The site on the bacterial cytochrome c maturation protein CcmE poses a mixed chemical problem. Nonpolar valine, isoleucine and proline side chains lie among acidic and basic ones, so a binder has to cover hydrophobic surface while accommodating the charges beside it. The binder here is a 122-residue nanobody. Every structure and every outcome described below is a computational prediction, not a measurement.

Target sequence: MMRLRARYWLGGLALGGFIALGISALESTAVPYVSIGEAVRSGARVQVKGTWVREIPPVYESQANLFRFVLQDEHGDRIPVVYAGAKPNNFELAESIVVRGRVIQGELHAEHILMKCPSKYEGGAPLPQ

Starting nanobody: QVQLQESGGGSVQPGGSLTLSCAASGYTFSIYEMGWFRQAPGKENEGVAAIRAGGGSTTYADSVKGRFTISRDNAKDTVYLRMNSLKPEDTAIYYCASGILYYSGSLKPTYWGQGTQVTVSS

The predicted pose of the binder on its target:
Amino acid sequence: MMRLRARYWLGGLALGGFIALGISALESTAVPYVSIGEAVRSGARVQVKGTWVREIPPVYESQANLFRFVLQDEHGDRIPVVYAGAKPNNFELAESIVVRGRVIQGELHAEHILMKCPSKYEGGAPLPQ
Amino acid sequence: QVQLQESGGGSVQPGGSLTLSCAASGYTFSIYEMGWFRQAPGKENEGVAAIRAGGGSTTYADSVKGRFTISRDNAKDTVYLRMNSLKPEDTAIYYCASGILYYSGSLKPTYWGQGTQVTVSS
């Protein structure tokens, strides 16, 4: 027969195991925000926050279904972004852009483009992610 | 595939001028930063000049400031290096490069051209 104290210790170990699994799952799905310099150095899956460089028109390559633009981060560094898809609606209106992806051969290959529009367009709320 | 092809190299007397061209193909030239590097015999590769994708913003090595001018023509997918007041020390193989131009002015190359020889001698 297990003693009452042993039963509490077994329950504590099970709870600790679930918490550790939960933390591990969150860490494995977390995508860090990094500068362009860090994105280039690591080659890892990252998020880069910045703005579209307006003096450089974006390019849509219809045959390949590729949308390309230049992202500038807070440090003033710039990187070409490539996205498999058309130009997002209201792209030119975004206050900021978050690109999630990885740098391959000097291009940030986007899997997601998240845009933050002016809050007055959304009644004071940021664009949902 | 990305290709960068330099041209305009040659021999010139000290004090002369030369303009290098680099024709790019196989990518969307207008969104990439460009630069020039050189390698003299027995010396390490050095950055010479760089230009942002939108044009206008340029950086230069101290050894060439005031003498060299980088420019680009996005309609022709071409970057240029105008070299004035050439010195024997400018003798090198000049390479066109494409990459990421940091705000510091440093270019991290991703693609290289084959190079063109510039010789400055009497």

Residues are numbered sequentially along each chain, not by an antibody scheme. At the start, the binder's CDR1 loop meets target V59, E61, R68, V70, P80 and E107. CDR2 reaches target G76 and R78, while CDR3 touches target V40, G76, D77, I79, Q105 and G106. Each step makes one change to the working design, the best so far, and is compared with it.

## Step 1: position 103

Changing Y to F at position 103, in CDR3, leaves predicted affinity essentially unchanged. Both residues rest against target G76 and hydrogen-bond to target D77 through the binder's backbone. Neither contact needs the tyrosine hydroxyl, which probably explains the tolerance. The starting sequence remains the working design.

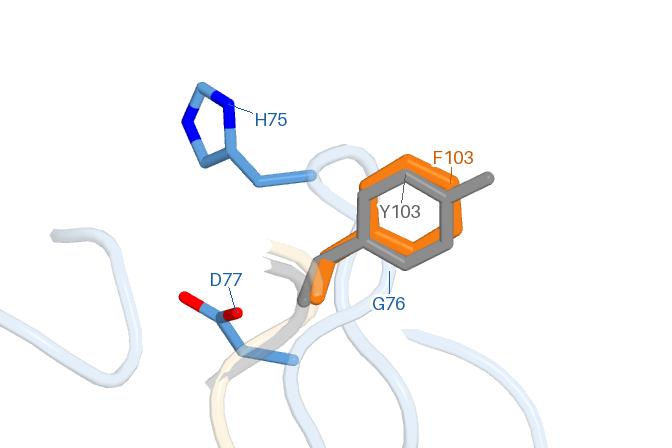
Y to F at position 103, with the old side chain in gray, the new one in orange and target H75, G76 and D77 in blue. These views use one predicted model apiece and draw its polar contacts as dashes; the text follows the consensus of the predictions, so the two can differ.

## Step 2: position 30

With S to D at position 30, in CDR1, the nanobody is expected to be a weaker binder. The serine grazes target I56 and V59, whereas the aspartate grazes only I56, and binder T28 also loses its packing against V59. A charged carboxylate may be a poor neighbor for these nonpolar residues. The change is dropped.

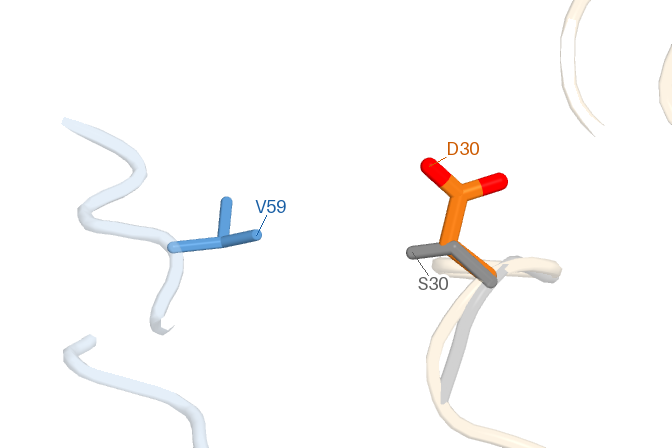
S to D at position 30, shown with target V59.

## Step 3: position 31

For I to L at position 31, in CDR1, the predicted effect is strongly positive. The isoleucine packs against target R68, V70 and P80, and the leucine keeps only R68 and V70, so the contacts alone do not explain the gain. Leucine branches one carbon farther from the backbone and may fit this surface more comfortably. L31 enters the working design.

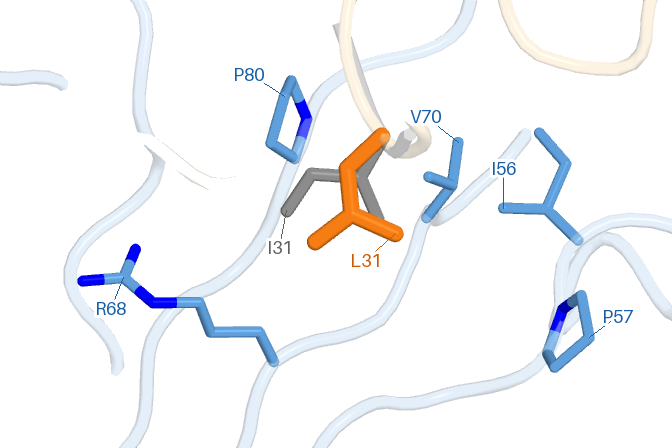
I to L at position 31, with target I56, P57, R68, V70 and P80.

## Step 4: position 31

Changing L to N at position 31 is predicted to destabilize the complex severely. The leucine lies against target R68 and V70, but the asparagine holds no steady contact, and the nanobody adopts a different pose. The two side chains are similar in shape, which suggests that the nonpolar character of leucine helps hold CDR1 in place. L31 stays.

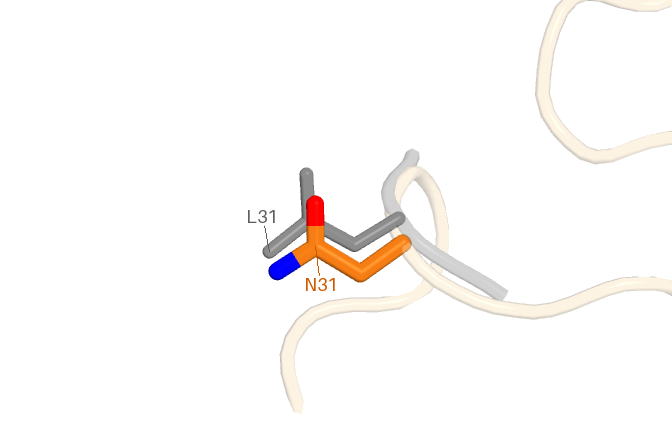
L to N at position 31, with the old binder superimposed on the new pose and no target residue near enough to draw.

## Step 5: position 102

After Y to F at position 102, in CDR3, predicted affinity decreases sharply. The tyrosine packs against target D77, while the phenylalanine has no lasting contact. Binder Y103 loses its hold on target G76 and D77, and binder K108 leaves target V40. New packing of binder L31 and I100 on target P80, and of binder A53 on target I56, does not compensate. The hydroxyl seems to help seat CDR3, although no hydrogen bond from it to the target is evident. Y102 is retained.

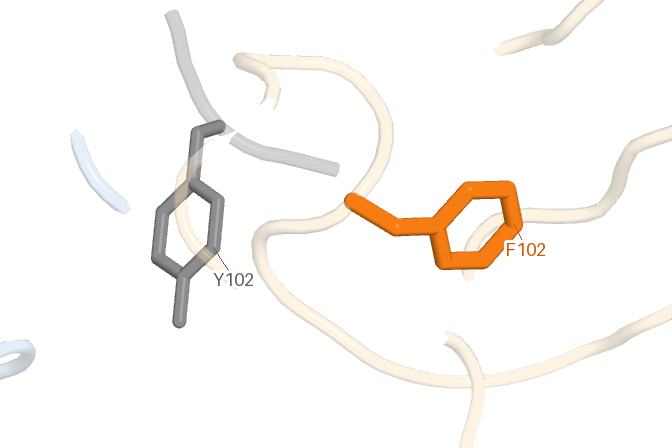
Y to F at position 102, with the old binder overlaid on the new pose and no target residue close enough to show.

## Step 6: position 31

The predicted effect of L to Q at position 31 is negative. Glutamine keeps leucine's packing on target R68 and V70, adds F69, and hydrogen-bonds to the target backbone at P57 and R68. Binder T28, however, loses its hydrogen bond to target E61. The new bonds may not repay that loss and the cost of removing water from an amide. The working design keeps L31.

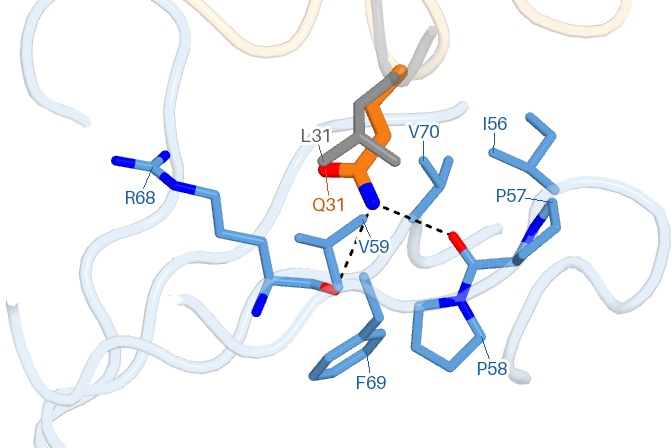
L to Q at position 31, among target residues including P57, R68, F69 and V70.

## Step 7: position 52

Changing R to H at position 52, in CDR2, gives what is expected to be a weaker binder. The arginine hydrogen-bonds to the backbone of target G76 and packs against target R78, despite their like charges. The shorter histidine only brushes R78. Reach and hydrogen bonding appear to matter more than relief of charge repulsion, and R52 stays.

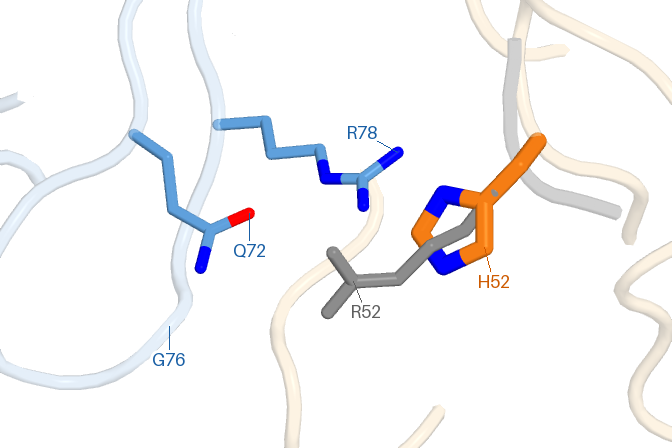
R to H at position 52, with target Q72, G76 and R78.

## Step 8: position 32

Changing Y to H at position 32, in CDR1, is predicted to stabilize the complex. Both rings pack against target P80 and E107 and hydrogen-bond to E107, so the contacts reveal no clear cause. The smaller imidazole may meet the carboxylate with better geometry. H32 is carried forward alongside L31.

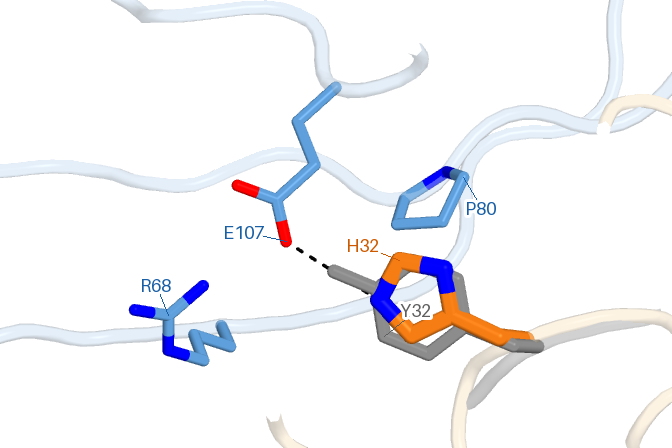
Y to H at position 32, with target R68, P80 and E107.

## Step 9: position 102

When Y to F at position 102 is made in the design carrying H32, predicted affinity decreases steeply. The tyrosine sits against target D77, but the phenylalanine variant cannot be placed on the target with confidence, so its contacts cannot be interpreted. Removing the hydroxyl is thus unfavorable in two backgrounds, and the change is set aside.

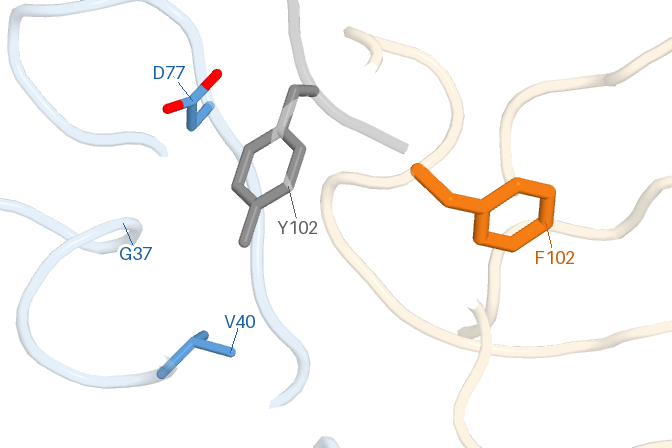
Y to F at position 102, with the variant superimposed on the earlier design's pose beside target G37, V40 and D77.

## Step 10: position 100

For I to Y at position 100, in CDR3, the predicted effect is strongly negative. The isoleucine packs against target I79 and G106. The tyrosine instead lies against target I36, G37, V40 and D77, and hydrogen-bonds to D77 and the G37 backbone. Binder Y102 loses its own contact with D77, which suggests that the larger ring displaces an important neighbor. I100 remains.

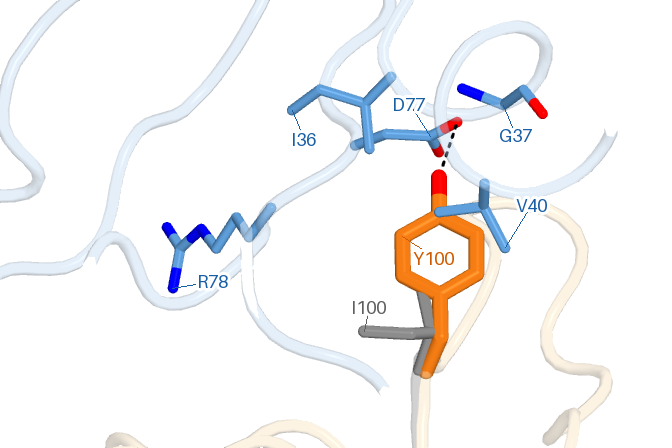
I to Y at position 100, with the old binder overlaid on the new pose near target I36, G37, V40, D77 and R78.

## Step 11: position 103

Changing Y to I at position 103 has no appreciable predicted effect. Isoleucine preserves both the packing on target G76 and the backbone hydrogen bond to target D77, so an aromatic ring appears unnecessary. The working design keeps Y103.

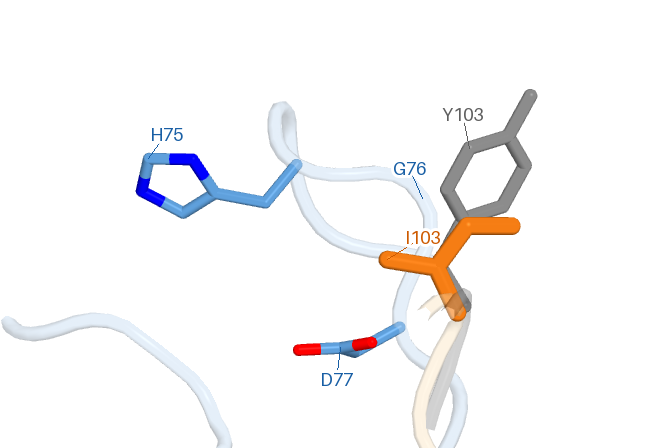
Y to I at position 103, with target H75, G76 and D77.

## Step 12: position 33

With E to D at position 33, in CDR1, predicted affinity increases. The glutamate makes only marginal contact with target R78, and the aspartate makes no steady contact at all. Direct contacts therefore do not account for the result, though keeping the charge on a shorter side chain might suit the surrounding binder loops. D33 joins the working design.

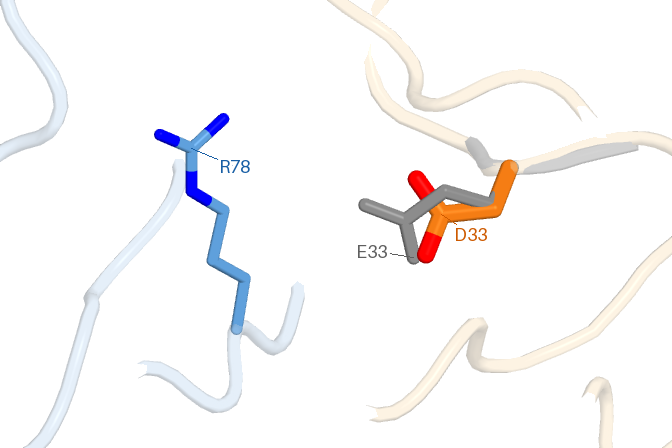
E to D at position 33, shown with target R78.

## Step 13: position 103

After Y to L at position 103, the nanobody is expected to bind about as well as before. Leucine gives up the packing on target G76 but retains the backbone hydrogen bond to target D77, implying that the packing contributes little. The change is not adopted.

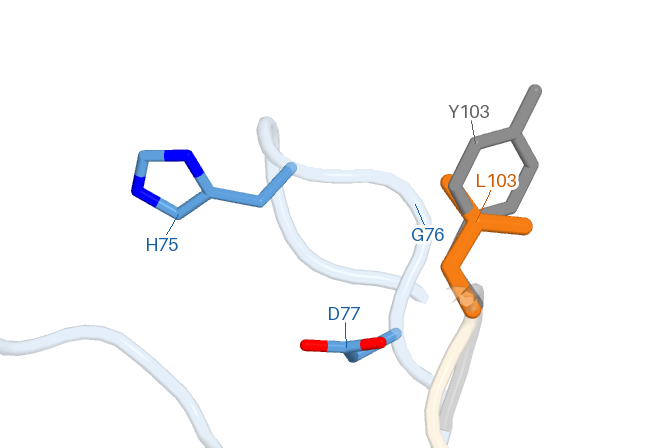
Y to L at position 103, beside target H75, G76 and D77.

## Step 14: position 102

Changing Y to S at position 102 is predicted to destabilize the complex greatly. In the working design the tyrosine packs against target G37 and D77, whereas serine scarcely reaches D77. Taken with the phenylalanine results, this suggests that neither a hydroxyl nor a ring suffices alone. Y102 is kept.

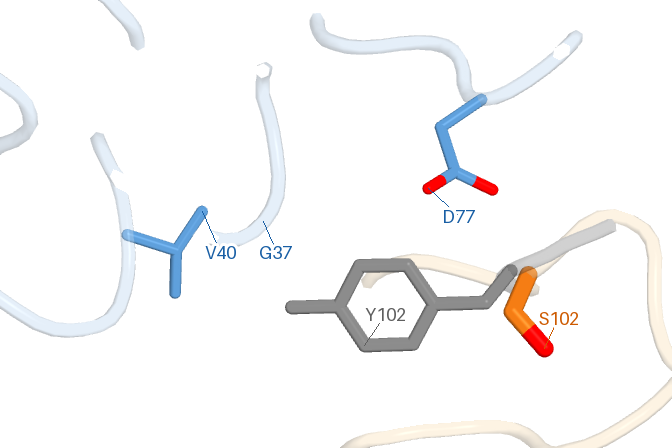
Y to S at position 102, with target G37, V40 and D77.

## Step 15: position 103

For Y to S at position 103, the predicted effect is neutral. Serine loses the packing on target G76, keeps the backbone hydrogen bond to target D77, and adds hydrogen bonds to D77 and the backbone of target H75. These exposed bonds may offer little advantage over bonds to water. Y103 stays.

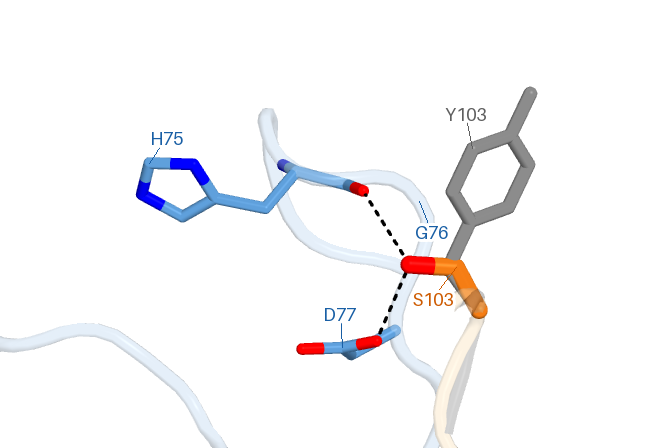
Y to S at position 103, next to target H75, G76 and D77.

## The resulting design and what the site favors

The best design carries three changes, all in CDR1: I to L at position 31, Y to H at position 32 and E to D at position 33. It is expected to be a much stronger binder than the starting nanobody, and its interface is modelled with confidence.

Final nanobody: QVQLQESGGGSVQPGGSLTLSCAASGYTFSLHDMGWFRQAPGKENEGVAAIRAGGGSTTYADSVKGRFTISRDNAKDTVYLRMNSLKPEDTAIYYCASGILYYSGSLKPTYWGQGTQVTVSS

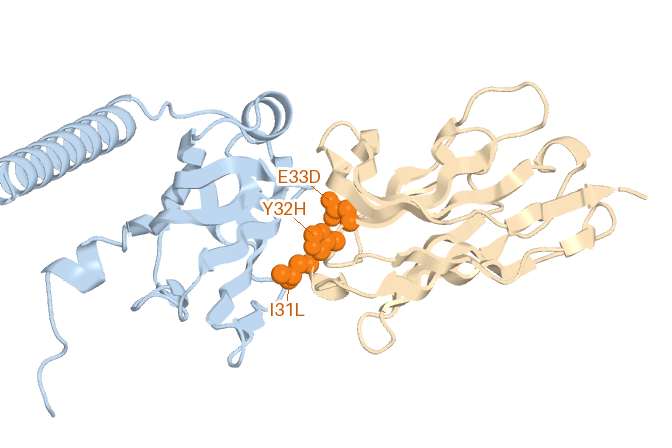
The whole final complex, with the target in pale blue, the binder in pale orange and the side chains that differ from the start as orange spheres.

In CDR1, the predictions favor a nonpolar leucine at position 31 against target R68 and V70, and a histidine at position 32 that packs on target P80 and hydrogen-bonds to E107. They prefer aspartate to glutamate at position 33, for reasons that remain unclear. In CDR2, they favor the long arginine at position 52, which reaches the target G76 backbone.

In CDR3, they favor a compact hydrophobic isoleucine at position 100 against target V40 and I79, and a complete tyrosine at position 102 against target G37 and D77. Position 103 accepts aromatic, aliphatic and small polar side chains, all of which keep its backbone bond to target D77. Binder T28, K108, T110 and Y111 also touch the target, but their preferences are untested.

The predictions disfavor aspartate at position 30, amides at 31, histidine at 52, a bulky tyrosine at 100, and loss of either the ring or the hydroxyl at 102. They also argue against adding hydrogen bonds at the expense of a neighboring residue's contacts.